# Designing an antibody Fv against a lipoyl-binding domain protein

The target is a lipoyl-binding domain-containing protein from a Candidatus Acetothermia bacterium.

Target sequence: MSEENDKYLHLPDLGEVDEVTIVEWLKGEGESFAVGDDLVEVETEKTTFIVDAPAAGRIERILRRAGEKACTGDRLAELTSQL

Starting Fv, numbered sequentially along each chain: VH: EVQLQESGPSLVKPSQTLSLTCSVTGDSVTRLQVSWIRKFPGNKLEYMGYILVSGSIYYHPSLKSRISITRDTSKNQYYLQLNSVTTEDTATYYCASQRKAVWGAGTTVTVSS VL: DIVLTQSPATLSVTPGDSVSLSCRASQSVSIILHWYQQKSHESPRLLIKYATRSVSGIPSRFSGSGSGTDFTLSINSVETEDFGMYFCQQQLEVPLTFGGGTKLEIK

Structure prediction before any mutation:
Amino acid sequence: MSEENDKYLHLPDLGEVDEVTIVEWLKGEGESFAVGDDLVEVETEKTTFIVDAPAAGRIERILRRAGEKACTGDRLAELTSQL
Amino acid sequence: EVQLQESGPSLVKPSQTLSLTCSVTGDSVTRLQVSWIRKFPGNKLEYMGYILVSGSIYYHPSLKSRISITRDTSKNQYYLQLNSVTTEDTATYYCASQRKAVWGAGTTVTVSS
Amino acid sequence: DIVLTQSPATLSVTPGDSVSLSCRASQSVSIILHWYQQKSHESPRLLIKYATRSVSGIPSRFSGSGSGTDFTLSINSVETEDFGMYFCQQQLEVPLTFGGGTKLEIK
């Protein structure tokens, strides 16, 4: 479970949630982050959730932009590993 | 910096409608999830309901027959309306945005004859 | 509704003690559980979000742990300004619910 999680930010399993909408990216393309930093806020049909960084890195490319939808396990962004 | 401020009456008679306003500064009401929360005597907290960024509104089931939460983008305000109040609605009322980690100062409403 | 049960209801301590406050959910809330402090005559203050995540401006003596149904707020070396009420709150399922609270008081 290594290269996929190192290369991509995924929408985590939120339980009985089928779909979210991206509300706002809290880090932009090219921006670095530490483990645990807030990266993106998503909205379920019921409430909101913030996806945080699983490791230090940088946003290489945003794959799901604000207003777009995503399901559990979807790739939300491409990441570059911490150097 | 986002700030929230509640305003409205401190005393309401039973059977009347309680109307409160939450004024927002530092961000737009279209970009915030805002909740109405109340604290009863005895330190119990209740989420009354909230409006999502999308505009979807959720109410506590015990209140849904008499509660209304709305927003006005031109005034940058949220509103709470609670109909047919009883003395059991006596509480301190807050508006809050969890994403911004900000609560208003709260407004204490007493329902009494 | 997801019921959050906080224990103990009251915790009496001396400043300098380290303490743990418990919150148990009636069903899994994953990590979508937050901790609030409320002192007399103040609005609640967010201490920990998403079970373990720090909040800007909150002293490092506050930390959170747990996931699923069992959660803990830890205060390392309680200070006099820490006395007050502590609430957990889940944000996974509607209606959003708070625990009944733990009162932290001076011994």

All structures and outcomes here are computed by a model, not measured.

## The VH loops and the target's Glu43–Thr48 turn

What does VH Gln33→Leu + Val53→Pro + Tyr58→Phe do? Computed binding goes up, and this variant becomes the current lead. VH Leu33 replaces a hydrogen bond to target Thr48 with packing against Thr47 and Thr48. VH Pro53 still touches target Val23 and also reaches Thr48, giving up a backbone hydrogen bond to Glu43. VH Phe58 leaves target Glu45 but stays against Lys46. Nonpolar contact may suit the threonines' methyl groups, though no single substitution can take the credit.

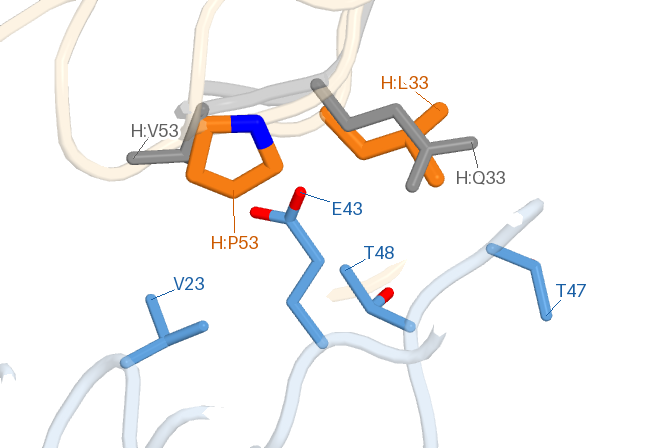
VH Val53→Pro + Gln33→Leu, with old side chains gray, new ones orange, and target Val23, Glu43, Thr47 and Thr48 blue. Only one of the repeated predictions is pictured each time, with dashes for its possible hydrogen bonds; the discussion ignores those that don't recur across predictions.

## VL and the target's Thr48–Asp52 strand

How does VL Ile32→Leu + Gln91→Asn fare? It ranks better and is carried forward. Neither residue at VL 32 holds a steady target contact, and the shorter VL Asn91 retains the hydrogen bond to target Thr47. VH Gln98 gains one to target Thr48, while VL Tyr50 stops packing against target Ile50, so the benefit may be indirect.

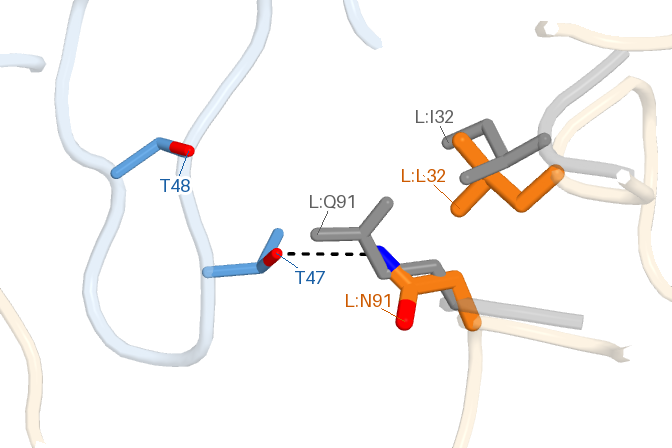
VL Gln91→Asn + Ile32→Leu with target Thr47 and Thr48.

What about VL Tyr50→Val? The predicted effect is negative. Tyrosine lies against target Phe49 and hydrogen-bonds to the Ile50 backbone, whereas valine only grazes Phe49, probably lacking the necessary reach and hydroxyl. VL Arg53 also loses its bond to that backbone.

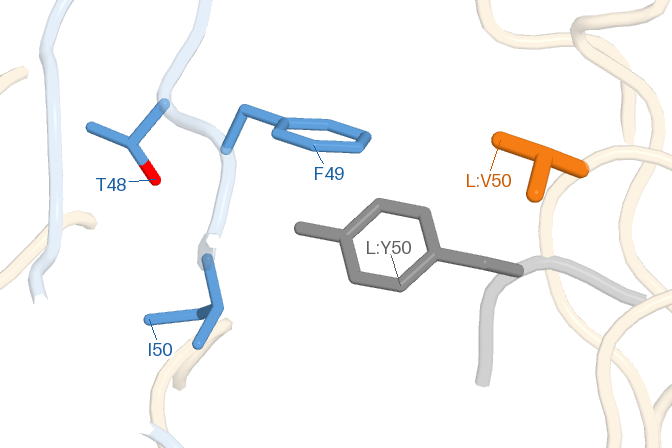
VL Tyr50→Val beside target Thr48, Phe49 and Ile50.

What follows from VH Tyr50→Gln + VL Arg53→Lys? The modelled interface deteriorates sharply. The glutamine preserves a hydrogen bond to the target's Lys46 backbone. The lysine keeps salt bridges to target Asp38 and Asp52, but bonds to the backbone of Gly36 instead of Ile50. VH Gln98 also lets go of target Thr48. These modest changes do not fully explain so large a drop.

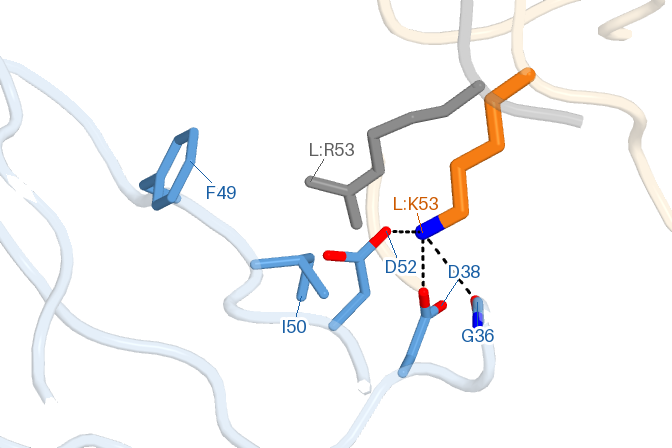
VL Arg53→Lys among target Gly36, Asp38, Ile50 and Asp52.

## CDR-H2 and target Lys46

How does VH Leu33→Thr + Leu52→Arg + Phe58→Arg compare? It ranks far worse, and the model cannot place it reliably. In the current lead, the replaced residues together cover target Glu43, Lys46, Thr47 and Thr48. Arginines beside that lysine plausibly bring repulsion and crowding.

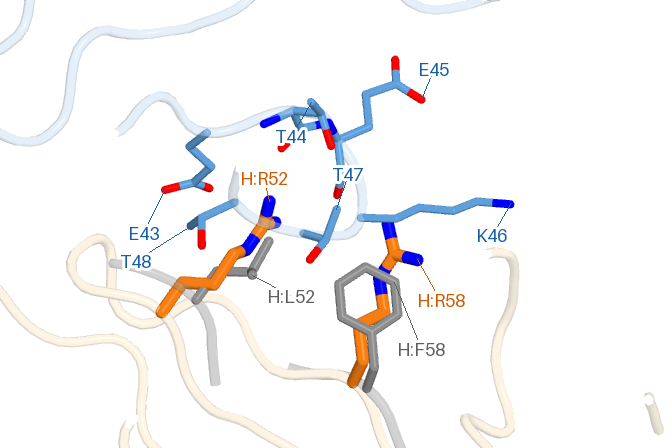
VH Leu52→Arg + Phe58→Arg, overlaid on the current lead's pose, with target Glu43 through Thr48.

Does VH Ser56→His make a difference? Computed binding is essentially unchanged, so serine stays. The serine has no stable target contact, and histidine merely brushes target Glu43. A new hydrogen bond from VH Ser28 to target Glu24 brings no evident gain.

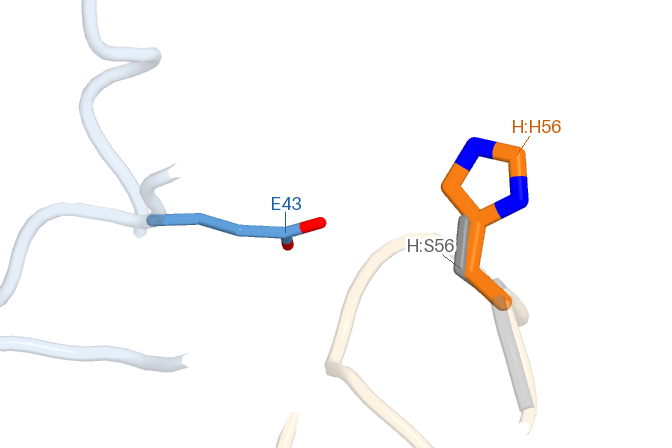
VH Ser56→His near target Glu43.

What happens with VH Leu52→Ser + VH Phe58→Thr + VL Arg53→His? The variant is predicted to weaken binding greatly, and its position on the target is uncertain. Small polar residues probably cannot cover target Lys46 as leucine and phenylalanine do. Histidine, shorter and mostly neutral, is also unlikely to reproduce arginine's salt bridges to target Asp38 and Asp52.

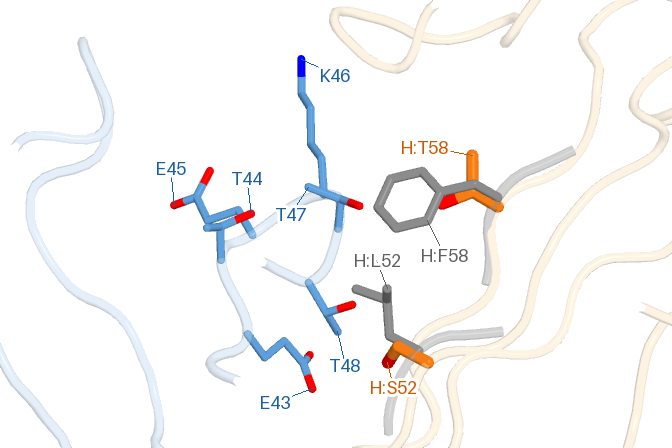
VH Leu52→Ser + Phe58→Thr, superimposed on the current lead's pose, with target Glu43 through Thr48.

## Both chains along the target's strands

Where does VH Thr30→Gln + VL Tyr50→Ile land? It ranks worse than the current lead. Glutamine turns a glancing contact with target Glu24 into packing. Isoleucine stays against target Phe49, but its side chain cannot hydrogen-bond to the Ile50 backbone. As with valine, VL Lys49 switches from target Asp38 to Asp52. The parallel suggests that hydrophobic contact alone is insufficient at VL 50.

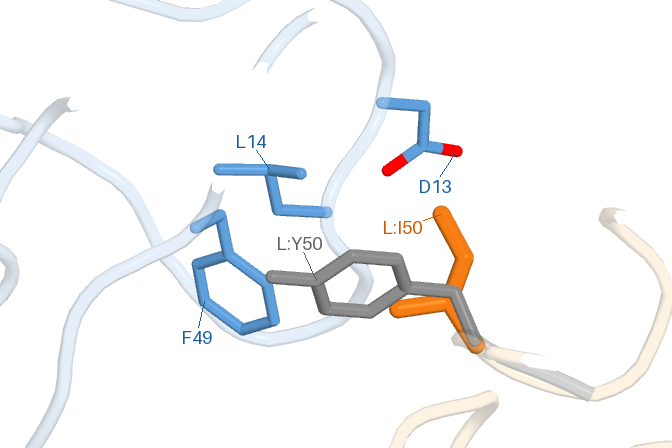
VL Tyr50→Ile with target Asp13, Leu14 and Phe49, the old binder overlaid on the new pose.

What is the effect of VL Asn91→Asp? The modelled interface improves, making this the current lead. Aspartate gives up the hydrogen bond to target Thr47 and hardly touches it. However, VH Arg99 gains hydrogen bonds to target Thr47 and to the side chain and backbone of Thr48, as VH Gln98 loses its bond there. The new negative charge may help position the arginine, acting through the antibody itself.

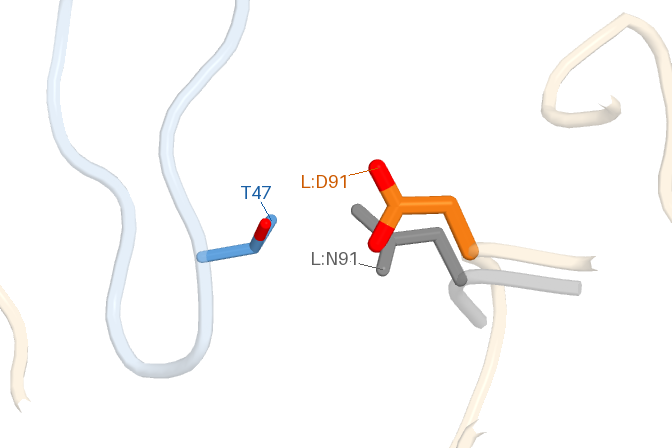
VL Asn91→Asp beside target Thr47.

And VH Arg31→Ser + VH Tyr50→Phe + VL Arg53→Glu? Computed binding goes down steeply, with no dependable model of the complex. VH Arg31 only skims target Val23, but phenylalanine lacks the hydroxyl for bonding to the target's Lys46 backbone. Glutamate would also face target Asp52 with a like charge, probably turning attraction into repulsion.

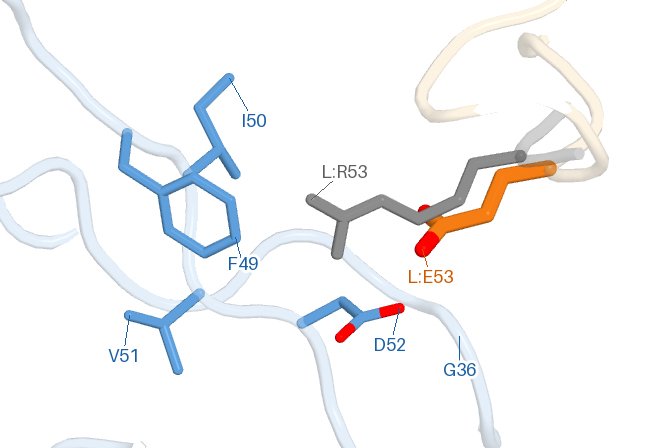
VL Arg53→Glu, placed on the current lead's pose, near target Ile50 and Asp52.

How does the model treat VH Pro53→Lys + VH Arg99→Tyr + VL Leu32→Ile? The predicted effect is strongly negative, and the new contacts cannot be trusted. The substitutions remove proline from target Val23 and Thr48, arginine from its hydrogen-bond network, and leucine from its present contact with target Phe49. Any of these could contribute.

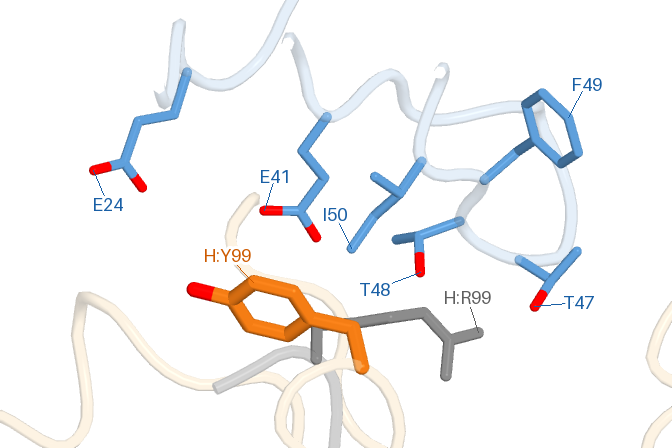
VH Arg99→Tyr with target Glu41, Thr47, Thr48 and Ile50.

What does VH Pro53→Ile do alone? It ranks far worse. Like the starting valine, isoleucine touches target Val23 and makes a backbone hydrogen bond to Glu43, but misses Thr48. Proline's contact with that threonine, or its restraint on the loop, seems to matter more than the recovered bond.

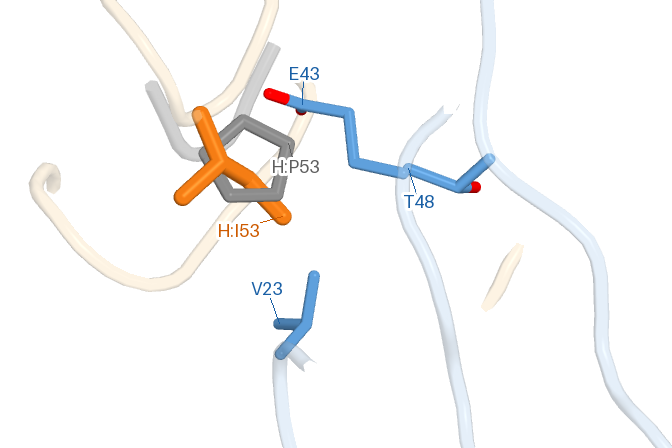
VH Pro53→Ile with target Val23, Glu43 and Thr48.

What comes of VH Arg99→Thr? It is predicted to weaken binding. Threonine touches and hydrogen-bonds to target Glu41, but loses the bonds to Thr47 and Thr48 and the packing against Ile50. It appears too short to span these residues as arginine does.

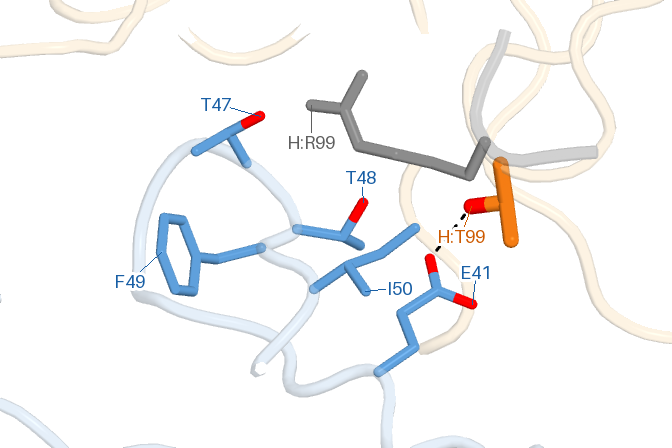
VH Arg99→Thr near target Glu41, Thr47, Thr48 and Ile50.

How about VH Leu33→Ile + Pro53→Leu? The modelled interface deteriorates badly. VH Ile33 still meets target Thr48, while VH Leu53 keeps target Val23 but trades Thr48 for the backbone bond to Glu43. The antibody shifts, and VH Arg99 loses its bonds to target Thr47 and Thr48. This fits a preference for proline, although the isoleucine may contribute.

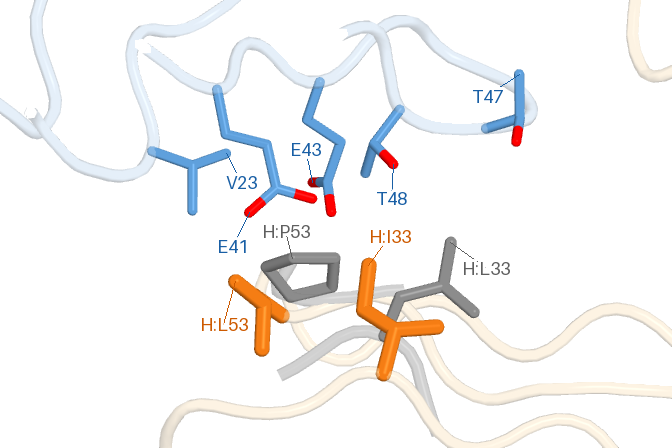
VH Pro53→Leu + Leu33→Ile with target Val23, Glu43, Thr47 and Thr48.

What does VH Leu33→Ile + VL Arg53→Tyr bring? Computed binding falls a long way, leaving no reliable bound arrangement. Tyrosine cannot replace arginine's salt bridge to target Asp52, and isoleucine's branching may alter the fit against target Thr48. Their effects cannot be separated.

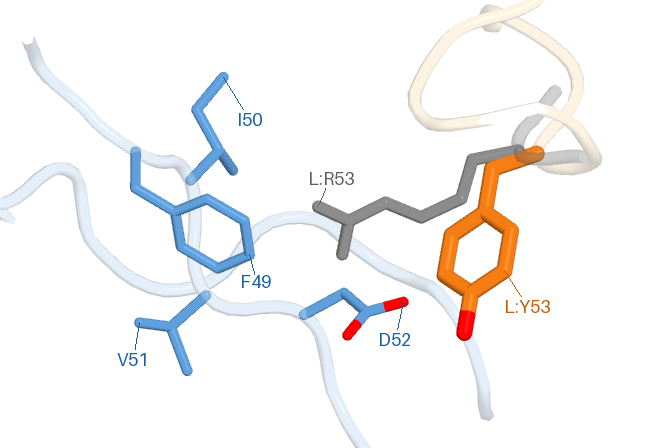
VL Arg53→Tyr, overlaid on the current lead's pose, with target Phe49 through Asp52.

## The whole interface

The best design carries VH Gln33→Leu + Val53→Pro + Tyr58→Phe and VL Ile32→Leu + Gln91→Asp. It ranks far better than the start, with a confidently predicted interface.

Its sequence: VH: EVQLQESGPSLVKPSQTLSLTCSVTGDSVTRLLVSWIRKFPGNKLEYMGYILPSGSIFYHPSLKSRISITRDTSKNQYYLQLNSVTTEDTATYYCASQRKAVWGAGTTVTVSS VL: DIVLTQSPATLSVTPGDSVSLSCRASQSVSILLHWYQQKSHESPRLLIKYATRSVSGIPSRFSGSGSGTDFTLSINSVETEDFGMYFCQQDLEVPLTFGGGTKLEIK

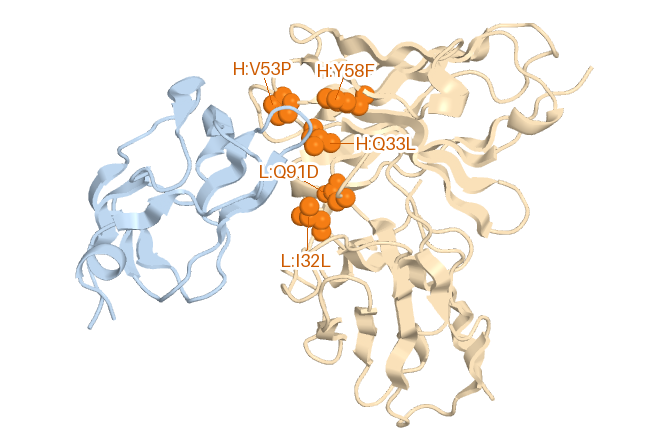
The final complex, with the target pale blue, the binder pale orange and substituted side chains as orange spheres.

The predictions favor nonpolar cover over the target's Glu43–Thr48 turn, supplied by VH Leu33, Leu52, Pro53 and Phe58. Among these, proline has the clearest individual support. VH Tyr50 and Ser54 add hydrogen bonds to target Lys46 and Glu43, respectively.

Along the adjoining strand, they favor side chains that both pack and hydrogen-bond. VH Arg99 spans target Glu41, Thr47, Thr48 and Ile50, perhaps helped by VL Asp91. VL Tyr50 meets target Phe49 and the Ile50 backbone, while VL Arg53 bonds to that backbone and pairs with target Asp52. VL Lys49 and VH Lys100 complement target Asp38 and Glu24.

The predictions argue against branched aliphatic residues at VH 53 or VL 50, and against shortening VH Arg99. Polar replacements at VH 52 and 58, and replacements of VH Tyr50 or VL Arg53, also look unfavorable, though that evidence comes only from combined substitutions.